A nanobody against a Par3/HAL N-terminal domain

The surface this nanobody covers is a largely helical patch of a Par3/HAL N-terminal domain-containing protein from Saprolegniaceae. It displays two tryptophans among aliphatic side chains, with glutamines and arginines around them. All structures and outcomes here come from prediction, and none has been measured in an experiment.

Target: MAPREDNLKIMVLSRPALAVHVLEKVIVVSCGTGSQRIQWLGHVGIARYDETRLQGWLQLGQPVKITTSAGTLLNASDVICEVLHDKEHVYVEPSRRP

Starting nanobody: QVQLQESGGGSVQPGGSLTLSCAASGYTDGIELMGWFRQAPGKENEGVAAISVSRGTTTYADSVKGRFTISRDNAKDTVYLRMNSLKPEDTAIYYCASLVDYPDEGYMYMYWGQGTQVTVSS

Structure prediction before any mutation:
């Protein structure tokens, strides 16, 4: 009873995958082709801050500032794949703190 | 774009009940989350209750758990907030909000209704 080998390997199309820092938590966000905007990334980070995906939305409000590890302020309309690399870290400042 | 219209606000005595409604129109296919926020005079806007459109999961602020219930009618793109055992500290303008995903444009946007007043007083 050989294990089946033709199982679709889960081919994670993980280009880019970003480490999104929201307060003390780090959320890994897979961006596919990275065609989304920086503000999208901020909303996703906040929405996924807690395990239920809803407490961040209720408690932290909206992304107001997104920066790189180097401290560079990213424009909300920037396209992810044009300004960030795979595995890069970004830091999201929410409009509210718990 | 998404438009949100609240209704159902009003005045009630402590211990009373109200049900708020929020009807969504426009690009409703992109709605990921819907919920209620409130702002009392002199206070910051606070989240009250939220529902995931795709999963139906709900969450609540601690101050309203057990008293408020959020629900959604998928056929009408409408969410409801049933508020029981109302207290004076629940007095606020209640805003419906939605988080909307625009995958073709690569952004999300948060939309707000105009708000509906809830007043709890003797």
């Amino acid at each position: 009873m050989a294990p089946r080998e033709d199982n679709l390997k889960i081919m994670v199309l993980s280009r880019p995958a970003l480490a999104v820092h929201v307060l003390e938590k780090v959320i890994v966000v897979s961006c596919g082709t990275g065609s989304q905007r920086i503000q999208w990334l901020g909303h996703v980070g906040i929405a996924r801050y807690d395990e239920t995906r809803l407490q961040g939305w209720l408690q932290l409000g909206q992304p107001v500032k997104i920066t790189t590890s180097a401290g560079t302020l990213l424009n909300a309309s920037d396209v992810i794949c044009e300004v960030l690399h795979d595995k890069e870290h970004v830091y999201v400042e929410p409009s509210r703190r718990p | 774009q998404v438009q949100l219209q609240e209704s159902g606000g009003g005045s009630v005595q402590p211990g009373g009940s109200l049900t708020l409604s929020c009807a969504a129109s426009g690009y409703t296919d992109g709605i990921e989350l819907m919920g209620w926020f409130r702002q009392a005079p002199g206070k910051e806007n606070e989240g009250v209750a939220a529902i995931s459109v795709s999963r139906g999961t709900t969450t609540y602020a601690d101050s309203v758990k057990g008293r408020f219930t959020i629900s959604r009618d998928n056929a009408k793109d409408t969410v409801y907030l049933r508020m029981n055992s109302l207290k004076p500290e629940d007095t606020a303008i209640y805003y419906c909000a939605s988080l909307v995903d625009y995958p073709d444009e690569g952004y999300m946007y948060m939309y707000w209704g105009q708000g509906t007043q809830v007043t709890v007083s003797s």

Residues are numbered sequentially along each chain, without an antibody scheme, and edits always belong to the binder. Initially, binder L33, F37, A50, A97, L99 and M110 surround the target's W57, while binder M108 lies against target W40, H43 and V44. This sequence begins as the current lead.

The first design is L33V + S52T + Y109W. L33 in CDR1 rests on target L54 and W57, S52 in CDR2 grazes target L54, and Y109 in CDR3 grazes target Q39. It ranks far lower, with no reliable pose. The shorter valine may leave a hydrophobic gap, though any of the edits could be responsible.

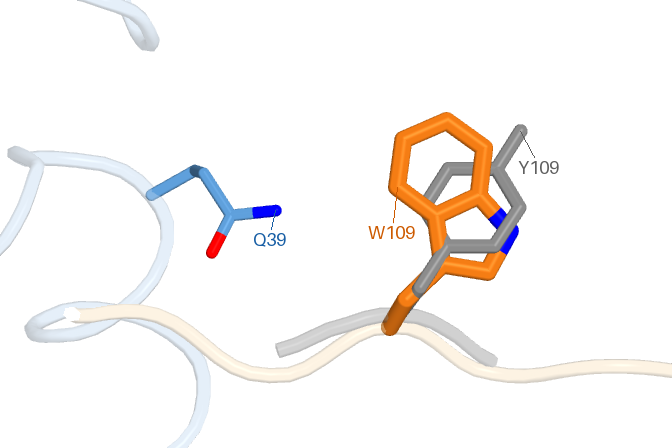
Y109W, overlaid on the earlier pose near target Q39, with the old side chain gray, the new one orange and target residues blue. Only one of the repeated predictions is pictured each time, with dashes for its possible hydrogen bonds; the description keeps to bonds found in a majority of the models.

Next comes E32R + Y109T. E32 in CDR1 has no lasting contact, and Y109 only brushes target Q39. This is expected to be a much weaker binder. Its placement is uncertain, and such slight original contacts do not explain the drop.

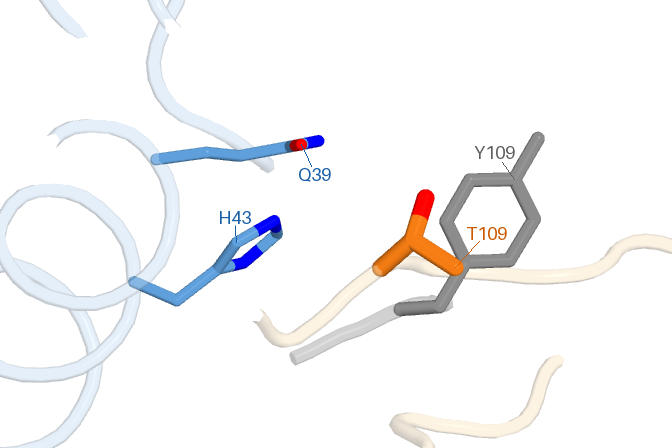
Y109T near target Q39 and H43.

In S52A + M110R, the serine lightly touches target L54 and the CDR3 methionine lies against target W57 and Q62. The design ranks higher and becomes the current lead. R110 keeps both partners and adds target G61, while A52 still just brushes L54. Binder T59 gains packing and a hydrogen bond to the backbone of target R53, and the binder's Y60 backbone bonds to target Q55. Arginine plausibly suits this edge, with a long stem for the tryptophan and a polar tip for the loop.

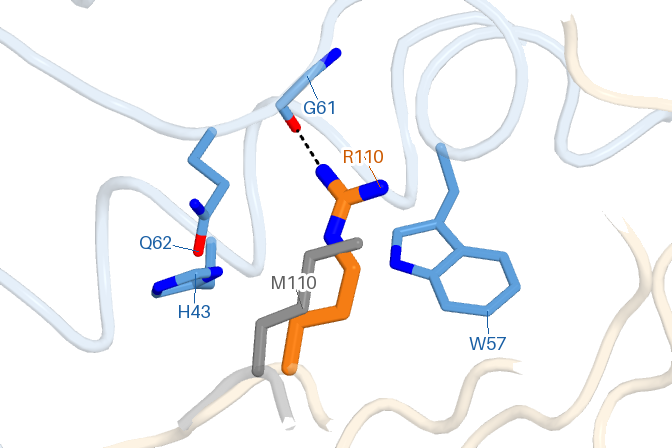
M110R with target H43, W57, G61 and Q62.

E32K + D101E + R110M changes the noncontacting E32, a CDR3 aspartate hydrogen-bonded to target W40, and the new arginine. It ranks lower. E101 keeps the bond and K32 finds no partner, but M110 loses target G61. The pose shifts, separating binder T59 and K65 from target R53. This fits a preference for arginine at 110 without isolating it.

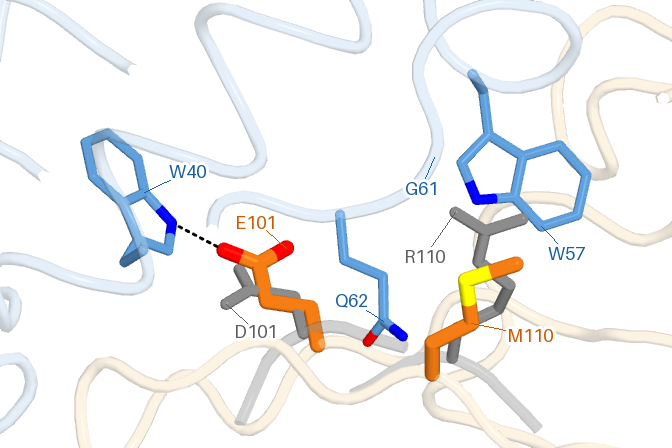
R110M and D101E with target W40, W57, G61 and Q62.

A50N + Y109M alters a CDR2 alanine nestled against target W57 and L58, and a tyrosine now without steady contact. A much weaker binder is expected, and no dependable pose emerges. Asparagine probably brings an amide into a tight, oily space where it cannot satisfy its hydrogen bonds.

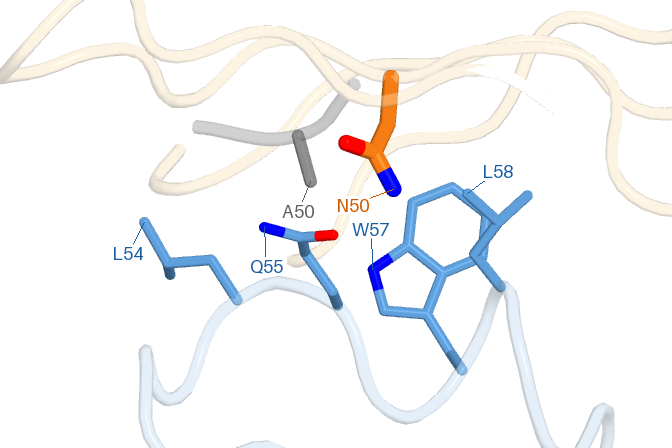
A50N among target L54, Q55, W57 and L58.

L99Y + D101Y replaces the CDR3 leucine on target W57 and the aspartate bonded to target W40. The design ranks far lower and cannot be placed reliably. Two large rings may crowd the tryptophans, and the carboxylate that accepted a hydrogen bond is gone.

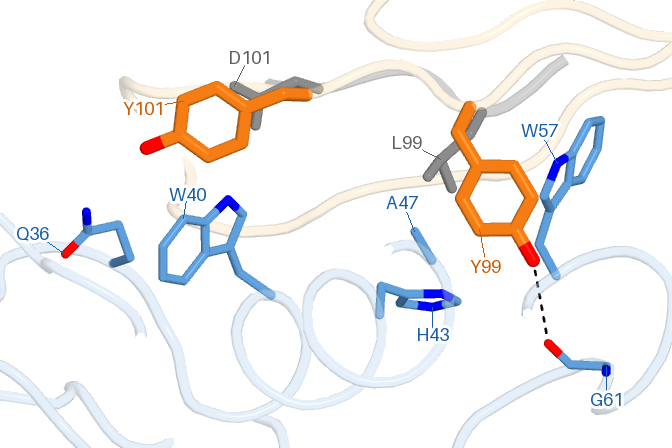
L99Y and D101Y near target W40, H43 and W57.

G106Y + Y107V acts further along CDR3, where G106 bonds backbone to backbone with target R37 and Y107 leans on target Q39. It is expected to be a far weaker binder, with an unresolved pose. Glycine permits backbone angles that other residues resist, so the loop may lose the shape needed to meet R37.

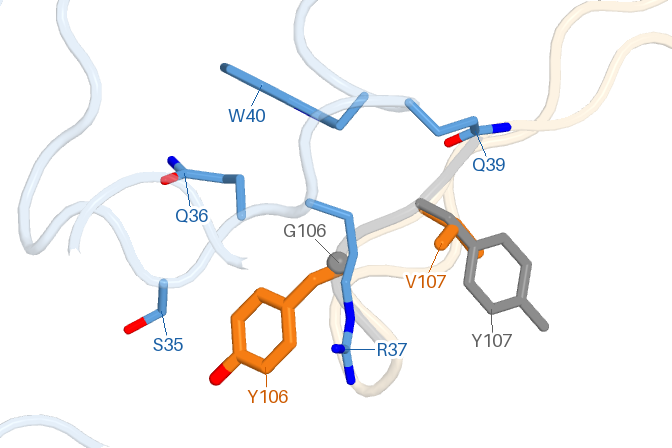
G106Y and Y107V near target R37, Q39 and W40.

Now consider T59Y + L99Y. T59 in CDR2 touches target R53, L54 and L58 and hydrogen-bonds to Q55 and the R53 backbone, while L99 sits on target W57. The pair ranks far lower and yields no trustworthy pose. Tyrosine likely cannot reproduce threonine's short-range bonds, although L99Y, shared with an earlier drop, might suffice to explain this one.

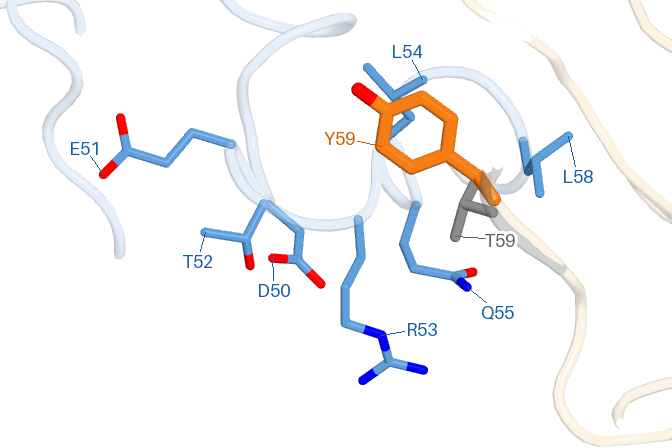
T59Y, overlaid on the earlier pose near target R53, L54, Q55 and L58.

With L33H + Y109F, the leucine on target L54 and W57 becomes histidine, and the noncontacting tyrosine loses its hydroxyl. The expectation is a much weaker binder. No pose is convincing, perhaps because a polar ring fits this hydrophobic spot poorly.

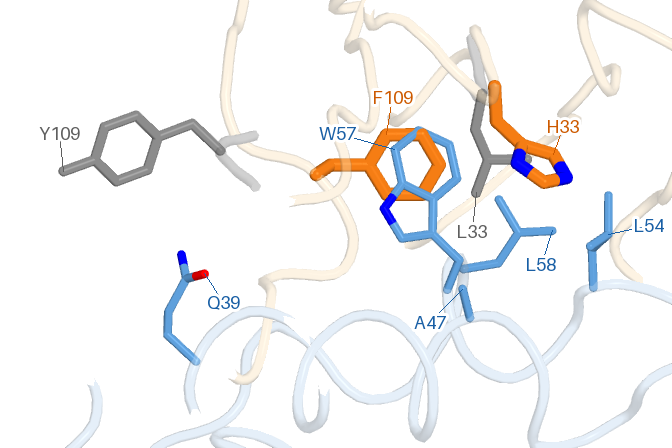
L33H and Y109F, overlaid on the earlier pose with target Q39, L54 and W57.

L33I + A50V + E105Q edits two residues on target W57, which also touch target L54 and L58 respectively, and a CDR3 glutamate whose backbone bonds to target R37. It ranks far lower, without a settled pose. Isoleucine and valine remain hydrophobic, but their branching near the backbone may spoil a close fit. The lost charge could also matter.

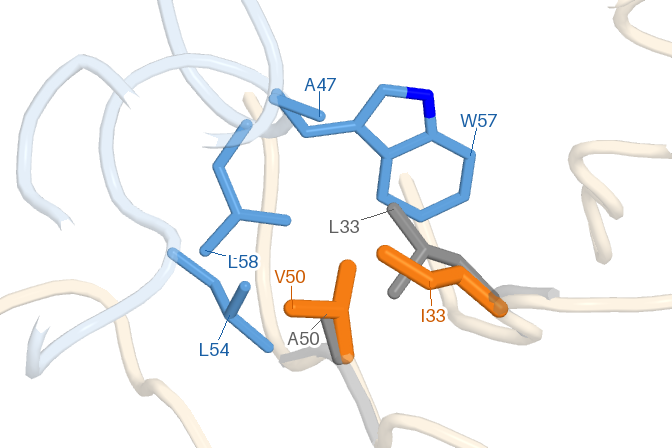
L33I and A50V, overlaid on the earlier pose with target L54, W57 and L58.

D101G + Y109F removes the side chain bonded to target W40 and again trims the noncontacting tyrosine. This is expected to be a much weaker binder, and its position is uncertain. Glycine may cost both the bond and some loop rigidity, but Y109F has not been tested alone.

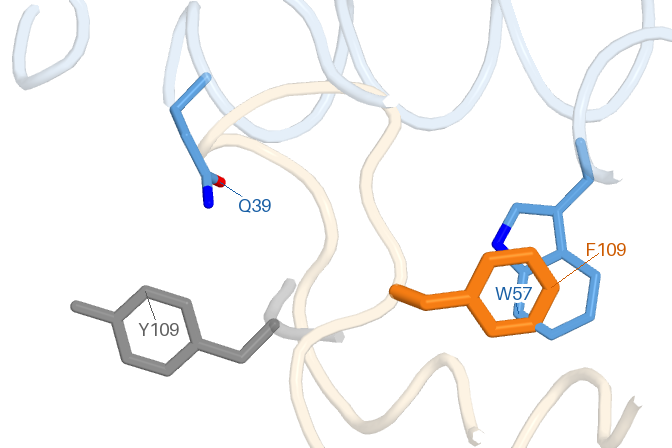
Y109F, overlaid on the earlier pose with target Q39 and W57.

A52S + Y109T restores serine where alanine grazes target L54 and shortens the tyrosine, which has no steady partner. The design ranks higher and takes over as the current lead, retaining R110. S52 still only grazes L54, T109 makes no lasting contact, and binder A50 regains its packing on L54. Any benefit is probably indirect. Alanine at 52 is evidently dispensable.

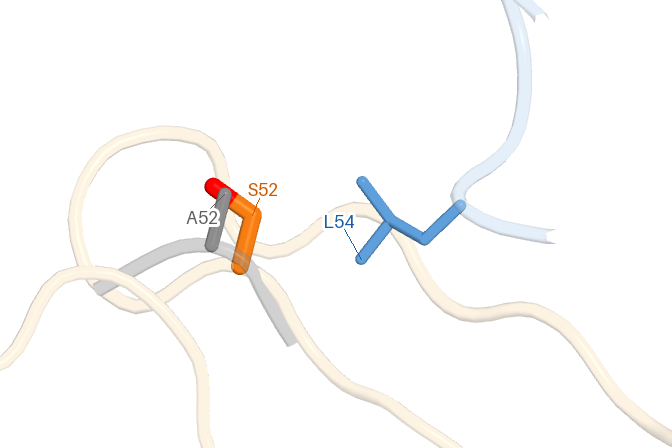
A52S beside target L54.

D101E + D104E lengthens two CDR3 aspartates, the first now just touching target W40 and the second without a partner. It ranks about level, so neither edit is kept. E101 both bonds to and packs against W40, E104 stays free, and binder Y107 picks up target Q39. Glutamate seems to fit, but added contacts do not guarantee a gain.

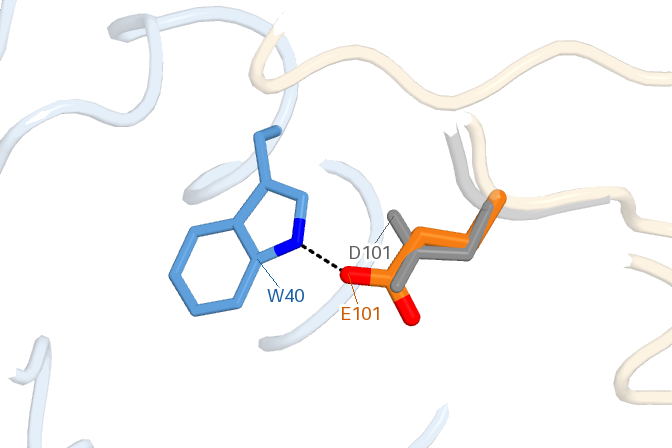
D101E beside target W40.

L33F + G35V + E105D enlarges the leucine on target L54 and W57 and a CDR1 glycine that skims W57, and shortens the glutamate whose backbone meets target R37. It ranks far lower, with no credible pose. The extra bulk may deny W57 the room it occupies.

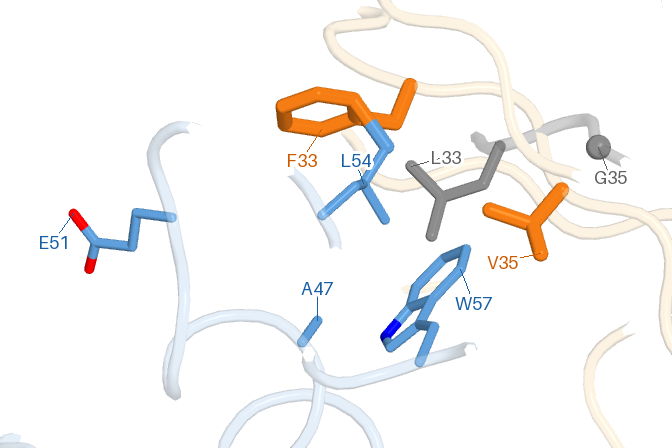
L33F and G35V near target L54 and W57.

In I51V + L99I + M108V, I51 in CDR2 brushes target L54 and L99 rests on target W57. M108 covers target W40, H43 and V44, with a backbone bond to Q39. A far weaker binder is expected, and the pose is undetermined. Valine probably lacks methionine's reach, and isoleucine may fit W57 less well than leucine.

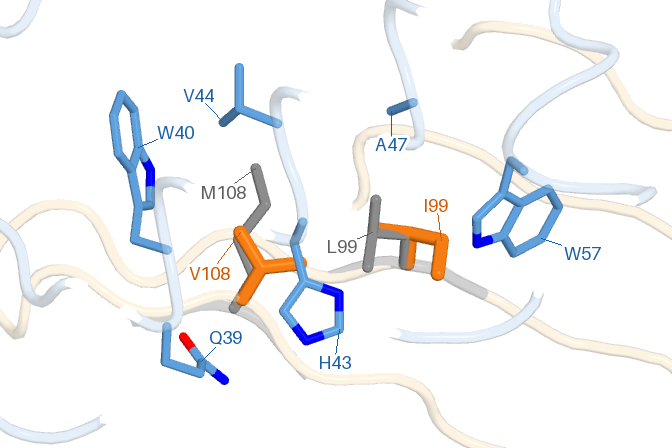
M108V and L99I, overlaid on the earlier pose with target W40, H43, V44 and W57.

E32R + R55K + D101E changes two residues without steady contacts, E32 and R55 in CDR2, and the aspartate grazing target W40. It is expected to be a stronger binder and becomes the current lead. E101 bonds to and packs on W40, R32 has no steady partner, and K55 lies near target R53, a like charge. Since D101E brought no gain alongside D104E, these contacts do not fully explain the result. E32R and Y109T, so costly together in the starting sequence, now coexist, suggesting that their effect depends on other residues, perhaps R110.

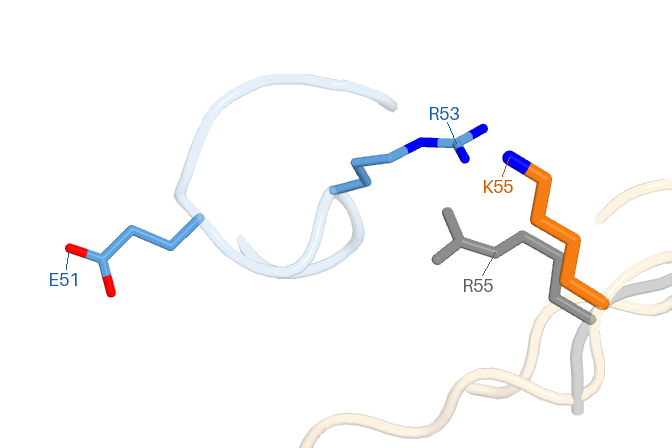
R55K near target E51 and R53.

This last design is the best overall. It carries E32R + R55K + D101E + Y109T + M110R, ranks far higher than the start, and has a confidently predicted interface.

Final nanobody: QVQLQESGGGSVQPGGSLTLSCAASGYTDGIRLMGWFRQAPGKENEGVAAISVSKGTTTYADSVKGRFTISRDNAKDTVYLRMNSLKPEDTAIYYCASLVEYPDEGYMTRYWGQGTQVTVSS

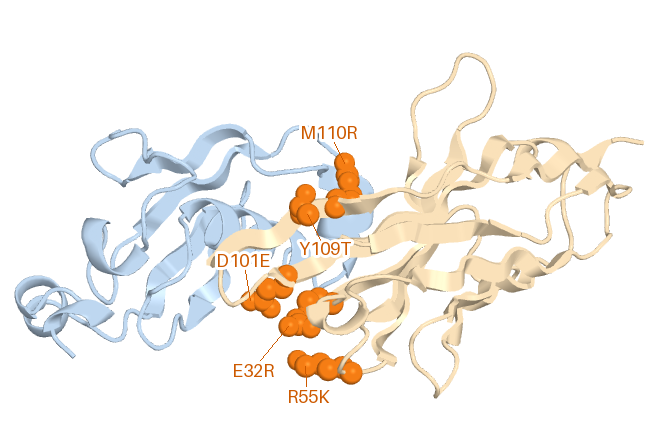
The final complex, with the target pale blue, the binder pale orange and side chains changed from the start as orange spheres.

The predictions favor a close hydrophobic fit around target L54, W57 and L58, supplied by binder L33, F37, A50, A97 and L99. They favor a long, flexible M108 across target W40, H43 and V44, an acidic residue at binder 101 for W40, and arginine at binder 110 beside target W57 and Q62.

Polar contacts complete the modelled interface. Binder T59 and the Y60 backbone bond to target Q55, the backbones of binder E105, G106 and M108 meet target R37 and Q39, and framework E44 and N45 engage target R96.

The predictions argue against added bulk, polarity or branching near the backbone at binder 33, 35, 50 and 99, and against replacing binder T59, G106 or M108. Because edits always came in groups, these cautions are inferences. The more promising room for change lies at the rim, with the hydrophobic center left intact.